# Side-chain preferences of a nanobody against adenosylcobinamide kinase

This site on adenosylcobinamide kinase from Companilactobacillus posed a problem of mixed chemistry. Greasy and aromatic helical side chains (F94, L162, L166, Y170) shared the surface with polar and charged groups (S11, R12, D38, D84, N87), so a binder had to cover the former without burying the latter unpaired. All structures and binding outcomes here were computed, and none was measured at the bench.

Target sequence: MEHLIMVTGGSRSGKSEFAENLYSRDQSVCYIATGMVDRSDAEMTDRINKHQQRRSSQWSTEERYQDLAGFLNRSSDQYFLLDDATNMITNLFFDWVNHQIKDTDQSFDQFVEQMTSSQIDEVTSLIIQQWSHLLAVASRREKKLVIVTNEVGLGIVPATKLSRVLRDIYGSANKLIAHRSDQVWFVISGISQKIK

Starting nanobody: QVQLVESGGGLVQAGGSLRLSCAASGYTSRLLSMGWYRQAPGKERELVAGIDFVLGETYYADSVKGRFTISRDNAKNTVYLQMNSLKPEDTAVYYCAAGELPDDSYNYWGQGTQVTVSS

Predicted structure:
């Protein structure tokens, strides 16, 4: 059985809906939401995120971006949808920066602007290791994991160092996920194509 | 922590143009996306246009594609919505939104600016 499926494409391409439809209605799927849960303007955020309520009532939701390998290893579920890799990476990067500047006088901006190539390599390796561990657990425990990602590479060059660093980490993670996946789907304008 | 202030709304005749501005202030260093929503009376709030600072993507609702353009001032924490060929159905309160993720999961909202398009 194929365990790992990558679904990639641009924002609002229909990739999340396609990824959901890779599961049948009678499967109990654990939906992993990796985005930051908004605490401000929650009413507005809830209205915008109403599309999440279209999922089957048999699905569960786990709001988590840390220790996903441990979570999968402990879970009794067999079917998972991770939505999405980009938000997981973004949150892990912000956590790493905040940890680096903890108990210092540095602002987030100062730290990021002053990051060396060695520091960028360090945080990239830490995030890639978490991905490698997650994918390994999914395979060892024979769990099906569908991973939604964002395609990078054809957009306008980001204006800030923060955005350039993040884009490069997204690209590195996407390459690992695609390499380890049994299938890769590209979704553009609501149309899907299997490219692996 | 982040404050969003819209400007540029008003009354305009059908076929006219308006330019909305949204200035972000406060702790803006982690903003990775901004966008515009609108809400007409009795309707759900809908995404009009968005811009992602990391992936380089822009998005437009089908109803405004070709008429509206979102842009960002690289030197400022400001995004613009150029609205051309306005129609009465574009009448709504327009809200600026911003987020710390490179998608349309916005954390921060402005108070809104009224756009009224008369026939």
């Amino acid at each position: 059985m194929e365990h790992l499926i990558m679904v990639t494409g641009g924002s609002r391409s229909g990739k999340s809906e396609f990824a959901e439809n890779l599961y049948s209605r009678d499967q109990s799927v654990c939906y992993i939401a990796t985005g930051m849960v908004d605490r401000s303007d929650a009413e507005m955020t809830d209205r915008i995120n109403k599309h999440q309520q279209r999922r089957s009532s048999q699905w569960s939701t786990e709001e988590r971006y840390q220790d996903l390998a441990g979570f999968l290893n402990r879970s009794s579920d067999q079917y998972f949808l991770l939505d999405d890799a980009t938000n997981m990476i973004t949150n892990l990067f912000f956590d790493w920066v905040n940890h680096q500047i903890k108990d210092t006088d540095q602002s987030f901006d100062q730290f990021v602007e002053q990051m060396t190539s060695s520091q960028i390599d360090e945080v990239t390796s830490l995030i890639i290791q978490q991905w490698s561990h997650l994918l390994a657990v999914a395979s060892r425990r024979e769990k099906k994991l569908v991973i939604v990602t964002n395609e990078v590479g054809l957009g306008i060059v980001p204006a800030t160092k923060l955005s350039r660093v993040l884009r490069d980490i997204y690209g590195s993670a996407n390459k690992l996920i695609a390499h380890r996946s049994d299938q890769v789907w590209f979704v553009i304008s609501g149309i899907s194509q299997k490219i692996k | 922590q982040v404050q969003l202030v819209e400007s540029g709304g008003g009354l305009v005749q059908a076929g006219g143009s308006l330019r909305l501005s949204c200035a972000a202030s406060g702790y803006t260093s982690r903003l990775l996306s901004m966008g515009w929503y609108r809400q007409a009376p009795g309707k759900e709030r809908e995404l009009v246009a968005g811009i992602d600072f990391v992936l380089g993507e822009t998005y437009y609702a089908d109803s405004v594609k070709g008429r509206f353009t979102i842009s960002r001032d690289n030197a400022k924490n400001t995004v613009y919505l150029q609205m051309n060929s306005l129609k009465p159905e574009d009448t709504a309160v327009y809200y600026c939104a911003a987020g710390e993720l490179p998608d349309d999961s916005y954390n921060y909202w402005g108070q809104g600016t009224q756009v009224t398009v008369s026939s």

Residues were numbered sequentially along each chain, not by an antibody scheme. Changes were all in the nanobody, and residues not marked as the target's belong to it too. Each candidate was built on and compared with the incumbent, the best design up to that point.

## CDR1 and the central loop contacts

S29P+P102L was predicted to bind worse than the starting design. In CDR1, S29 had hydrogen-bonded to target D109; proline lost that bond but packed against target F108 and D109. In CDR3, L102 kept the proline's contacts with target T86 and Y170. Elsewhere, L32 left target L162 and framework W109 left target D41. Both changes involved proline, so altered loop shape may have contributed.

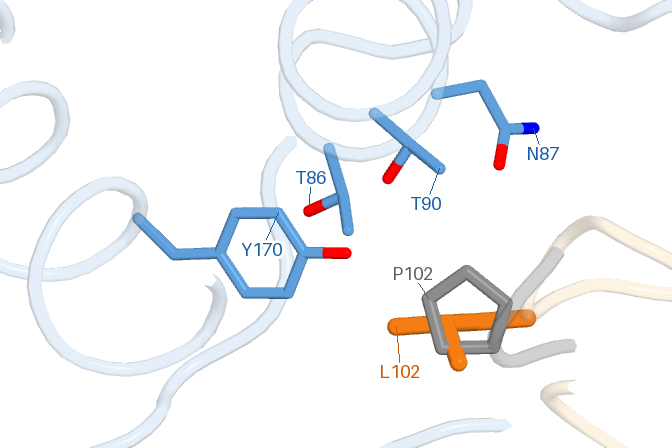
P102L beside target T86, N87, T90 and Y170, with the old side chain gray, the new one orange and target residues blue. In every panel, a dashed line is a polar contact in that particular model; the discussion ignores those that don't recur across predictions.

S29F+R30V gave a large predicted loss. The model could not place this candidate reliably, so its contacts were unknown. The changes removed the hydroxyl that bonded to target D109 and shortened R30, whose long side chain had lain against target F94 and F108.

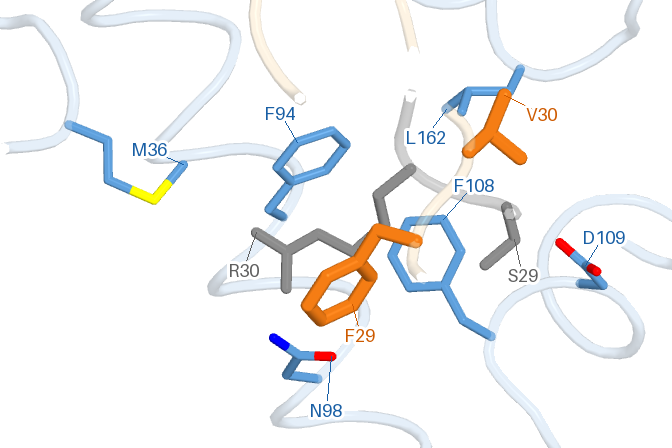
R30V and S29F, laid onto the earlier pose, near target F94, F108 and D109.

L55W+D103T+D104E+N107R was predicted to bind better and became the incumbent. In CDR2, L55 had contacted target N150 and Y170, and the broader tryptophan also reached target V152 and R167. In CDR3, D103 had sat near a like charge, target D84; threonine removed that pairing, kept the hydrogen bond to target N87 and packed against target T86. E104 retained the salt bridge to target R12 and added packing, while R107 formed a salt bridge with target D38. Fuller packing and better-matched charges plausibly explained the result, though no single change could be credited.

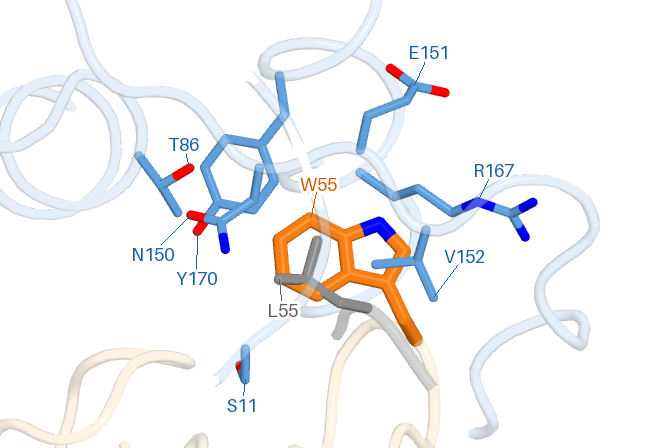
L55W among target N150, V152, R167 and Y170.

R30V+E104Y was computed to be highly unfavorable, and no dependable pose emerged. Valine again replaced the arginine lying on target F94 and F108, and tyrosine removed the carboxylate paired with target R12. Either could have been responsible.

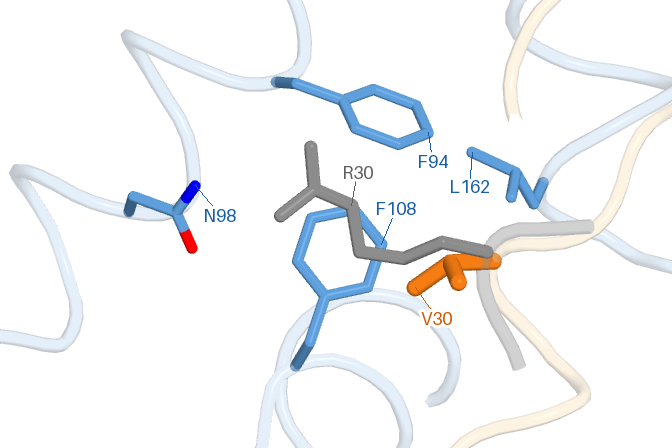
R30V near target F94, N98, F108 and L162.

## The polar surface around target N87 and the flanking contacts

L101Q+T103Y produced a predicted loss. Q101 gave up the leucine's contact with target G35 but hydrogen-bonded to target T90 and N91. Y103 bonded to target D84 as well as N87 and reached target N150. The new contacts did not explain the outcome, although polar groups must shed water to form such bonds, which can cancel the benefit.

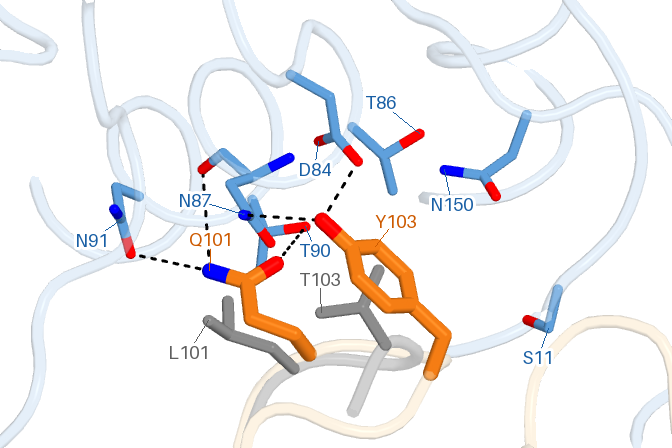
L101Q and T103Y with target D84, N87, T90 and N91.

S29D+Y59L was predicted to be tolerated, with binding about level, and was not carried forward. D29 hydrogen-bonded to the backbone of target D109 and packed against target F108, but lay near the negative side chain of target D109. In CDR2, Y59 had rested on target S11 and R12, which leucine only grazed. Either both changes mattered little or their effects offset each other.

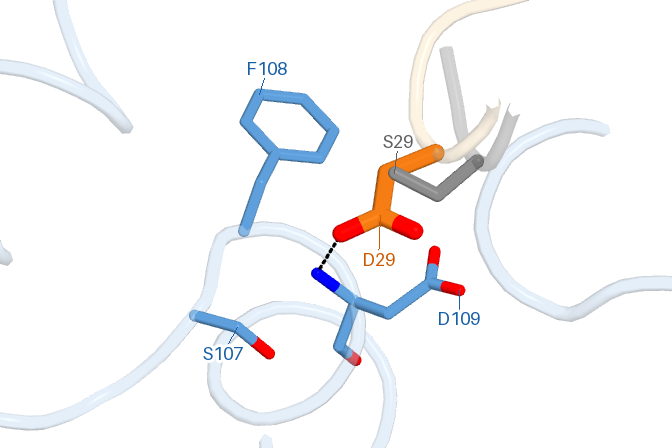
S29D beside target S107, F108 and D109.

L32V+E57D+L101K+E104S was predicted to bind far worse. No trustworthy complex was obtained. The changes shortened L32, which had met target L162 and L166, and E57, which had hydrogen-bonded to target S11. They also placed a charge where L101 had packed and removed the acid facing target R12.

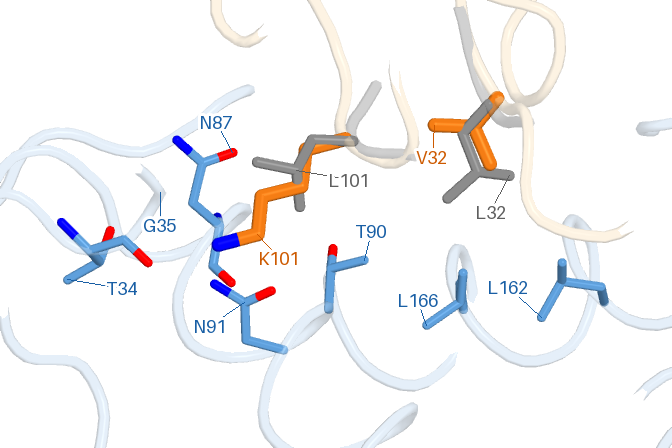
L32V and L101K, laid onto the earlier pose, near target N87, T90, L162 and L166.

For L101A+P102A+Y106E+R107M, the predicted loss was large and the binding position uncertain. The alanines cut back side chains that had covered target G35, T86, N87, T90 and Y170, and methionine could not replace the salt bridge from R107 to target D38. Y106 had only brushed target D41, though glutamate there risked repulsion.

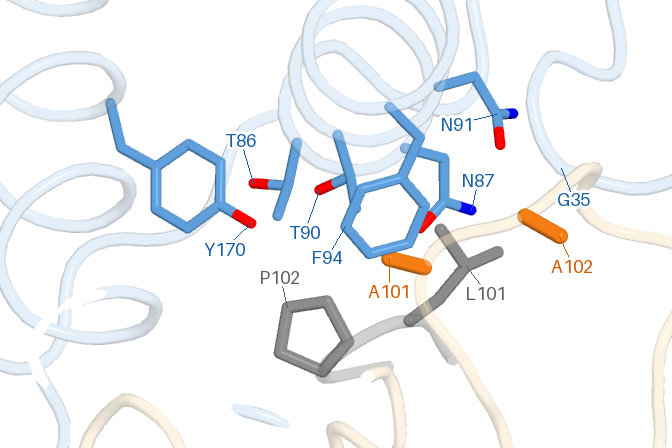
L101A and P102A, laid onto the earlier pose, near target G35, T86, T90 and Y170.

## The helix bearing target Y170 and the loop bearing target R12

L32I+W55Y was predicted to be severely damaging and left the pose unresolved. Both changes were chemically conservative, but isoleucine branches closer to the backbone than the leucine that met target L162 and L166. Tyrosine offers a smaller ring than the tryptophan that spanned target N150, V152, R167 and Y170. Exact shape therefore seemed to matter in at least one place.

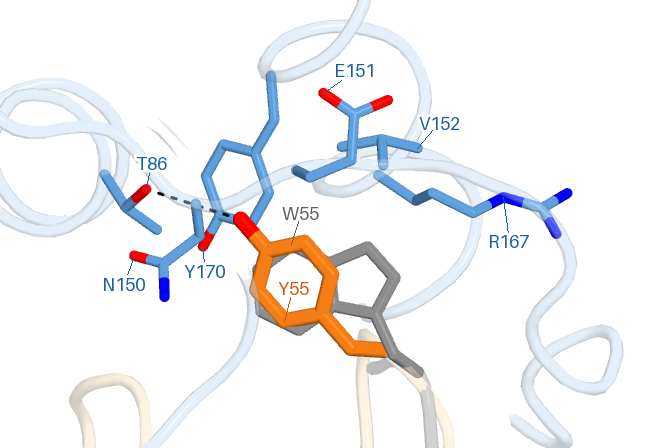
W55Y among target N150, V152, R167 and Y170.

R30V+E57Q+L101D+E104R was predicted to bind much worse, with no credible placement on the target. Besides shortening R30, it neutralized the carboxylate bonded to target S11 and charged the nonpolar position 101. It also put arginine where an acid had paired with target R12, inviting repulsion.

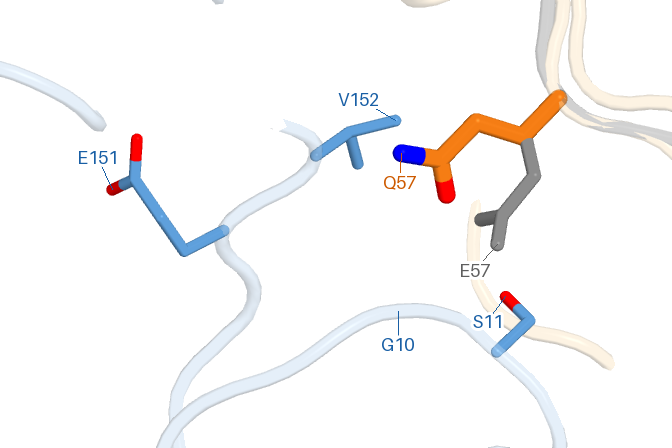
E57Q, laid onto the earlier pose, beside target G10, S11 and V152.

Y59W+S105N brought a predicted gain and became the incumbent. W59 packed against target S11 and R12 as tyrosine had, perhaps more fully, since a broad indole ring suits an arginine neighbor. S105 had skimmed target G35, and N105 added only faint contact with target V37 and N87. P102 also gained packing against target T90. These modest differences did not reveal which change was responsible.

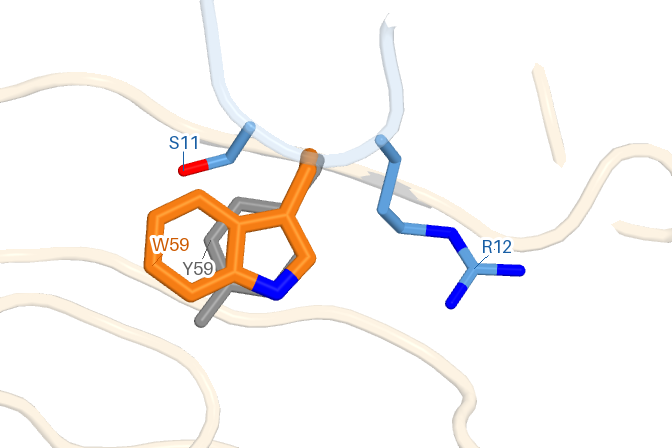
Y59W against target S11 and R12.

Y27I+W59R was computed to be strongly unfavorable. In CDR1, Y27 had lightly touched target F108, whereas isoleucine made no consistent contact. R59 still packed against target S11 and R12, but P102 lost target T90. The contacts changed little for so large an effect; a positive charge beside target R12, or weaker support for CDR1, may have contributed.

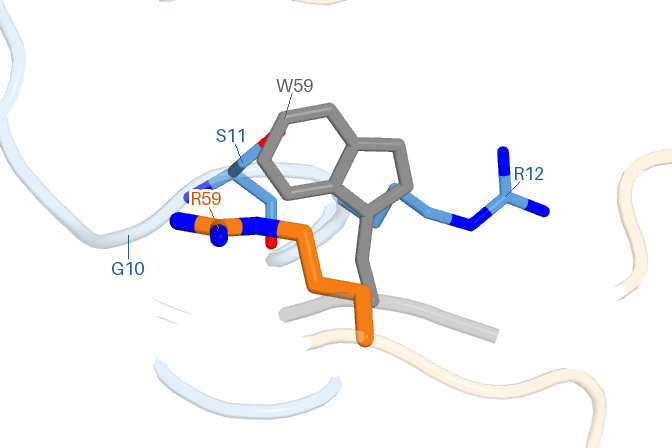
W59R beside target G10, S11 and R12.

## Contacts across the three binding loops

S29W+R30W+L101F+T103V led to a steep predicted loss, and the complex could not be modelled with confidence. Large rings replaced the side chains facing target D109, F94 and T90, possibly crowding them. Valine resembled T103 in shape but lacked a hydroxyl to bond with target N87.

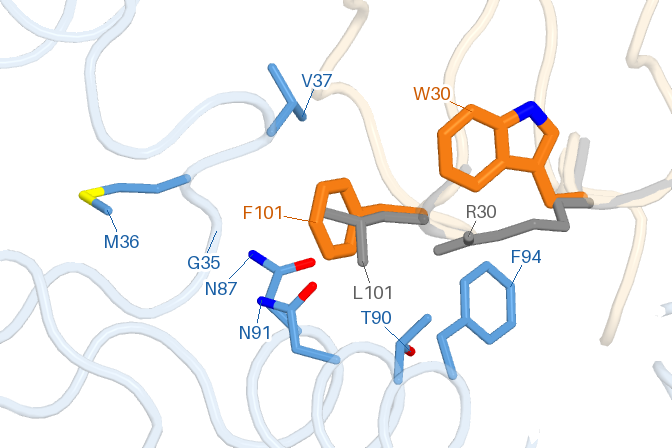
L101F and R30W near target G35, N87, T90 and F94.

W55L+W59Y+N105R+R107S, which restored the starting residues at 55 and 59, was predicted to bind far worse. L55 kept target N150 and Y170 but lost target T86, V152 and R167, and Y59 kept target R12 but lost target S11. R105 made only glancing contacts, while S107 abandoned the arginine's packing on target M36 and D38. Unchanged E57, P102 and T103 also lost packing, suggesting a general loosening of the interface.

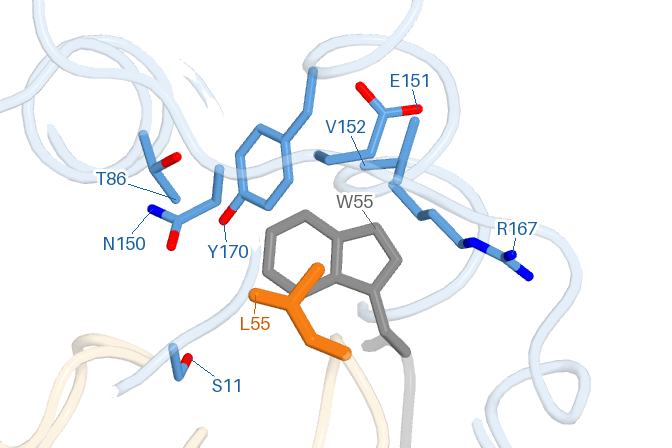
W55L among target T86, N150, V152, R167 and Y170.

L32F+V54N was predicted to be very damaging and yielded no reliable pose. L32 had fitted against target F94, L162 and L166, where a phenyl ring may have been too bulky. In CDR2, V54 had packed along target S163, R167 and Y170, and asparagine put a polar amide into that contact.

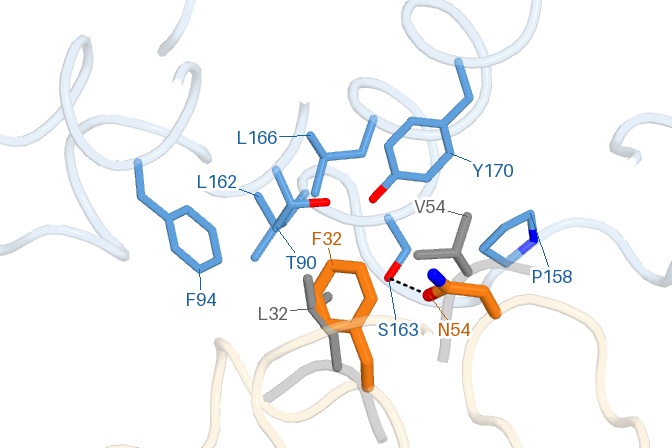
L32F and V54N near target F94, L162, S163, L166 and Y170.

A large predicted loss also followed L32Y+F53A+V54G+E57I, whose position on the target remained undefined. Tyrosine enlarged position 32, glycine removed the side chain at 54, and isoleucine could not supply the side-chain hydrogen bonding of E57 to target S11. F53 had bonded to target S163 through its backbone, so any effect of alanine there was probably indirect.

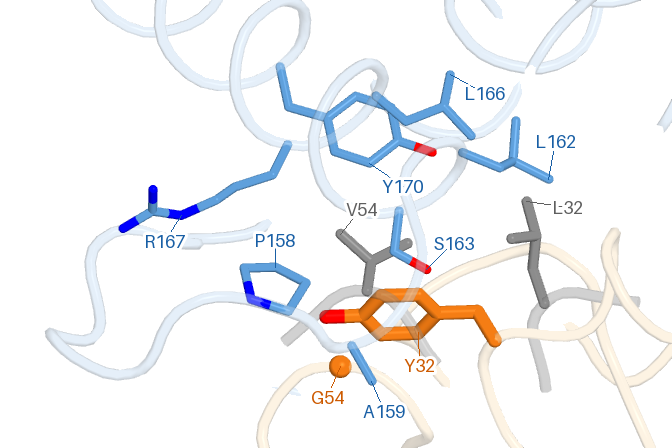
L32Y and V54G near target L162, S163, L166, R167 and Y170.

Y27F+P102R+N105Q+R107M was predicted to bind much worse, again without a secure pose. Y27 and N105 had made only light contacts. Likelier causes were the long, charged arginine replacing the compact proline against target T86, T90 and Y170, or the loss of positive charge near target D38.

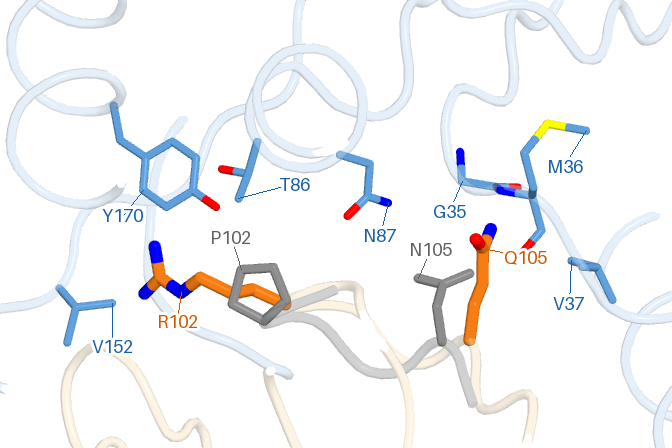
P102R and N105Q, laid onto the earlier pose, near target G35, T86, N87 and Y170.

Y27N+V54Y was computed to be markedly unfavorable and could not be positioned with any certainty. Tyrosine may have overfilled the space that V54 occupied against target S163, R167 and Y170. However, asparagine also removed the ring at position 27, which could have shaped CDR1 despite its slight contact with target F108.

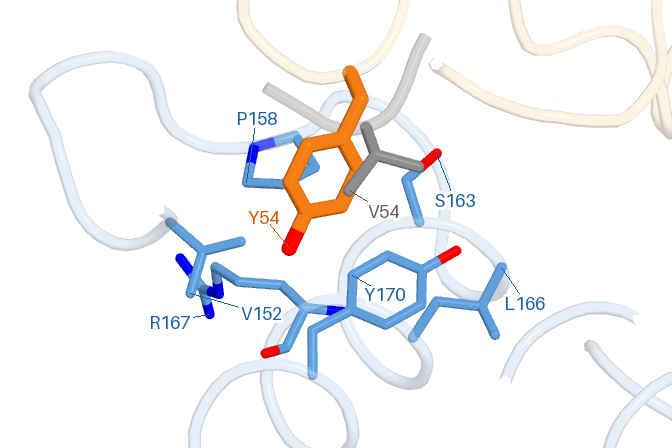
V54Y near target S163, L166, R167 and Y170.

## The interface as a whole

The best design carried L55W+Y59W+D103T+D104E+S105N+N107R. It was predicted to bind far better than the starting nanobody, although its modelled interface was only moderately confident.

Final nanobody: QVQLVESGGGLVQAGGSLRLSCAASGYTSRLLSMGWYRQAPGKERELVAGIDFVWGETWYADSVKGRFTISRDNAKNTVYLQMNSLKPEDTAVYYCAAGELPTENYRYWGQGTQVTVSS

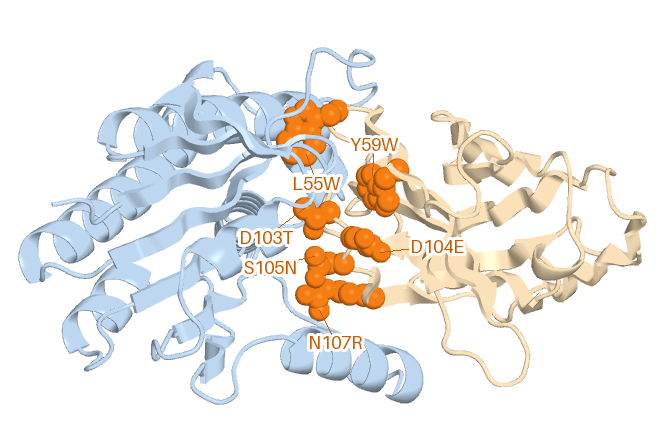
The final complex, with the target pale blue, the nanobody pale orange and side chains that differ from the start as orange spheres.

Because changes always came in groups, preferences at single positions remained inferences. On the target's helices, the predictions favored closely fitted side chains: L32 against target F94, L162 and L166, V54 and W55 around target R167 and Y170, and L101 and P102 over target T86, N87 and T90. They also favored keeping the long R30 against target F94 and F108. Every candidate that replaced one of these was predicted to bind worse, even with similar residues.

At the polar contacts, the predictions favored E57 for hydrogen bonds to target S11, an acid at 104 for target R12, and small, neutral T103 for target N87. Arginine at 107 near target D38 and tryptophan at 59 over target R12 each accompanied a predicted gain, although leucine at 59 was tolerated alongside S29D. Position 29 appeared to suit a small polar residue.

The predictions argued against resizing positions 32 and 54, shrinking W55, putting polar or charged groups at 101, and placing positive charge beside target R12. They favored complementary shape and charge over extra hydrogen bonds alone.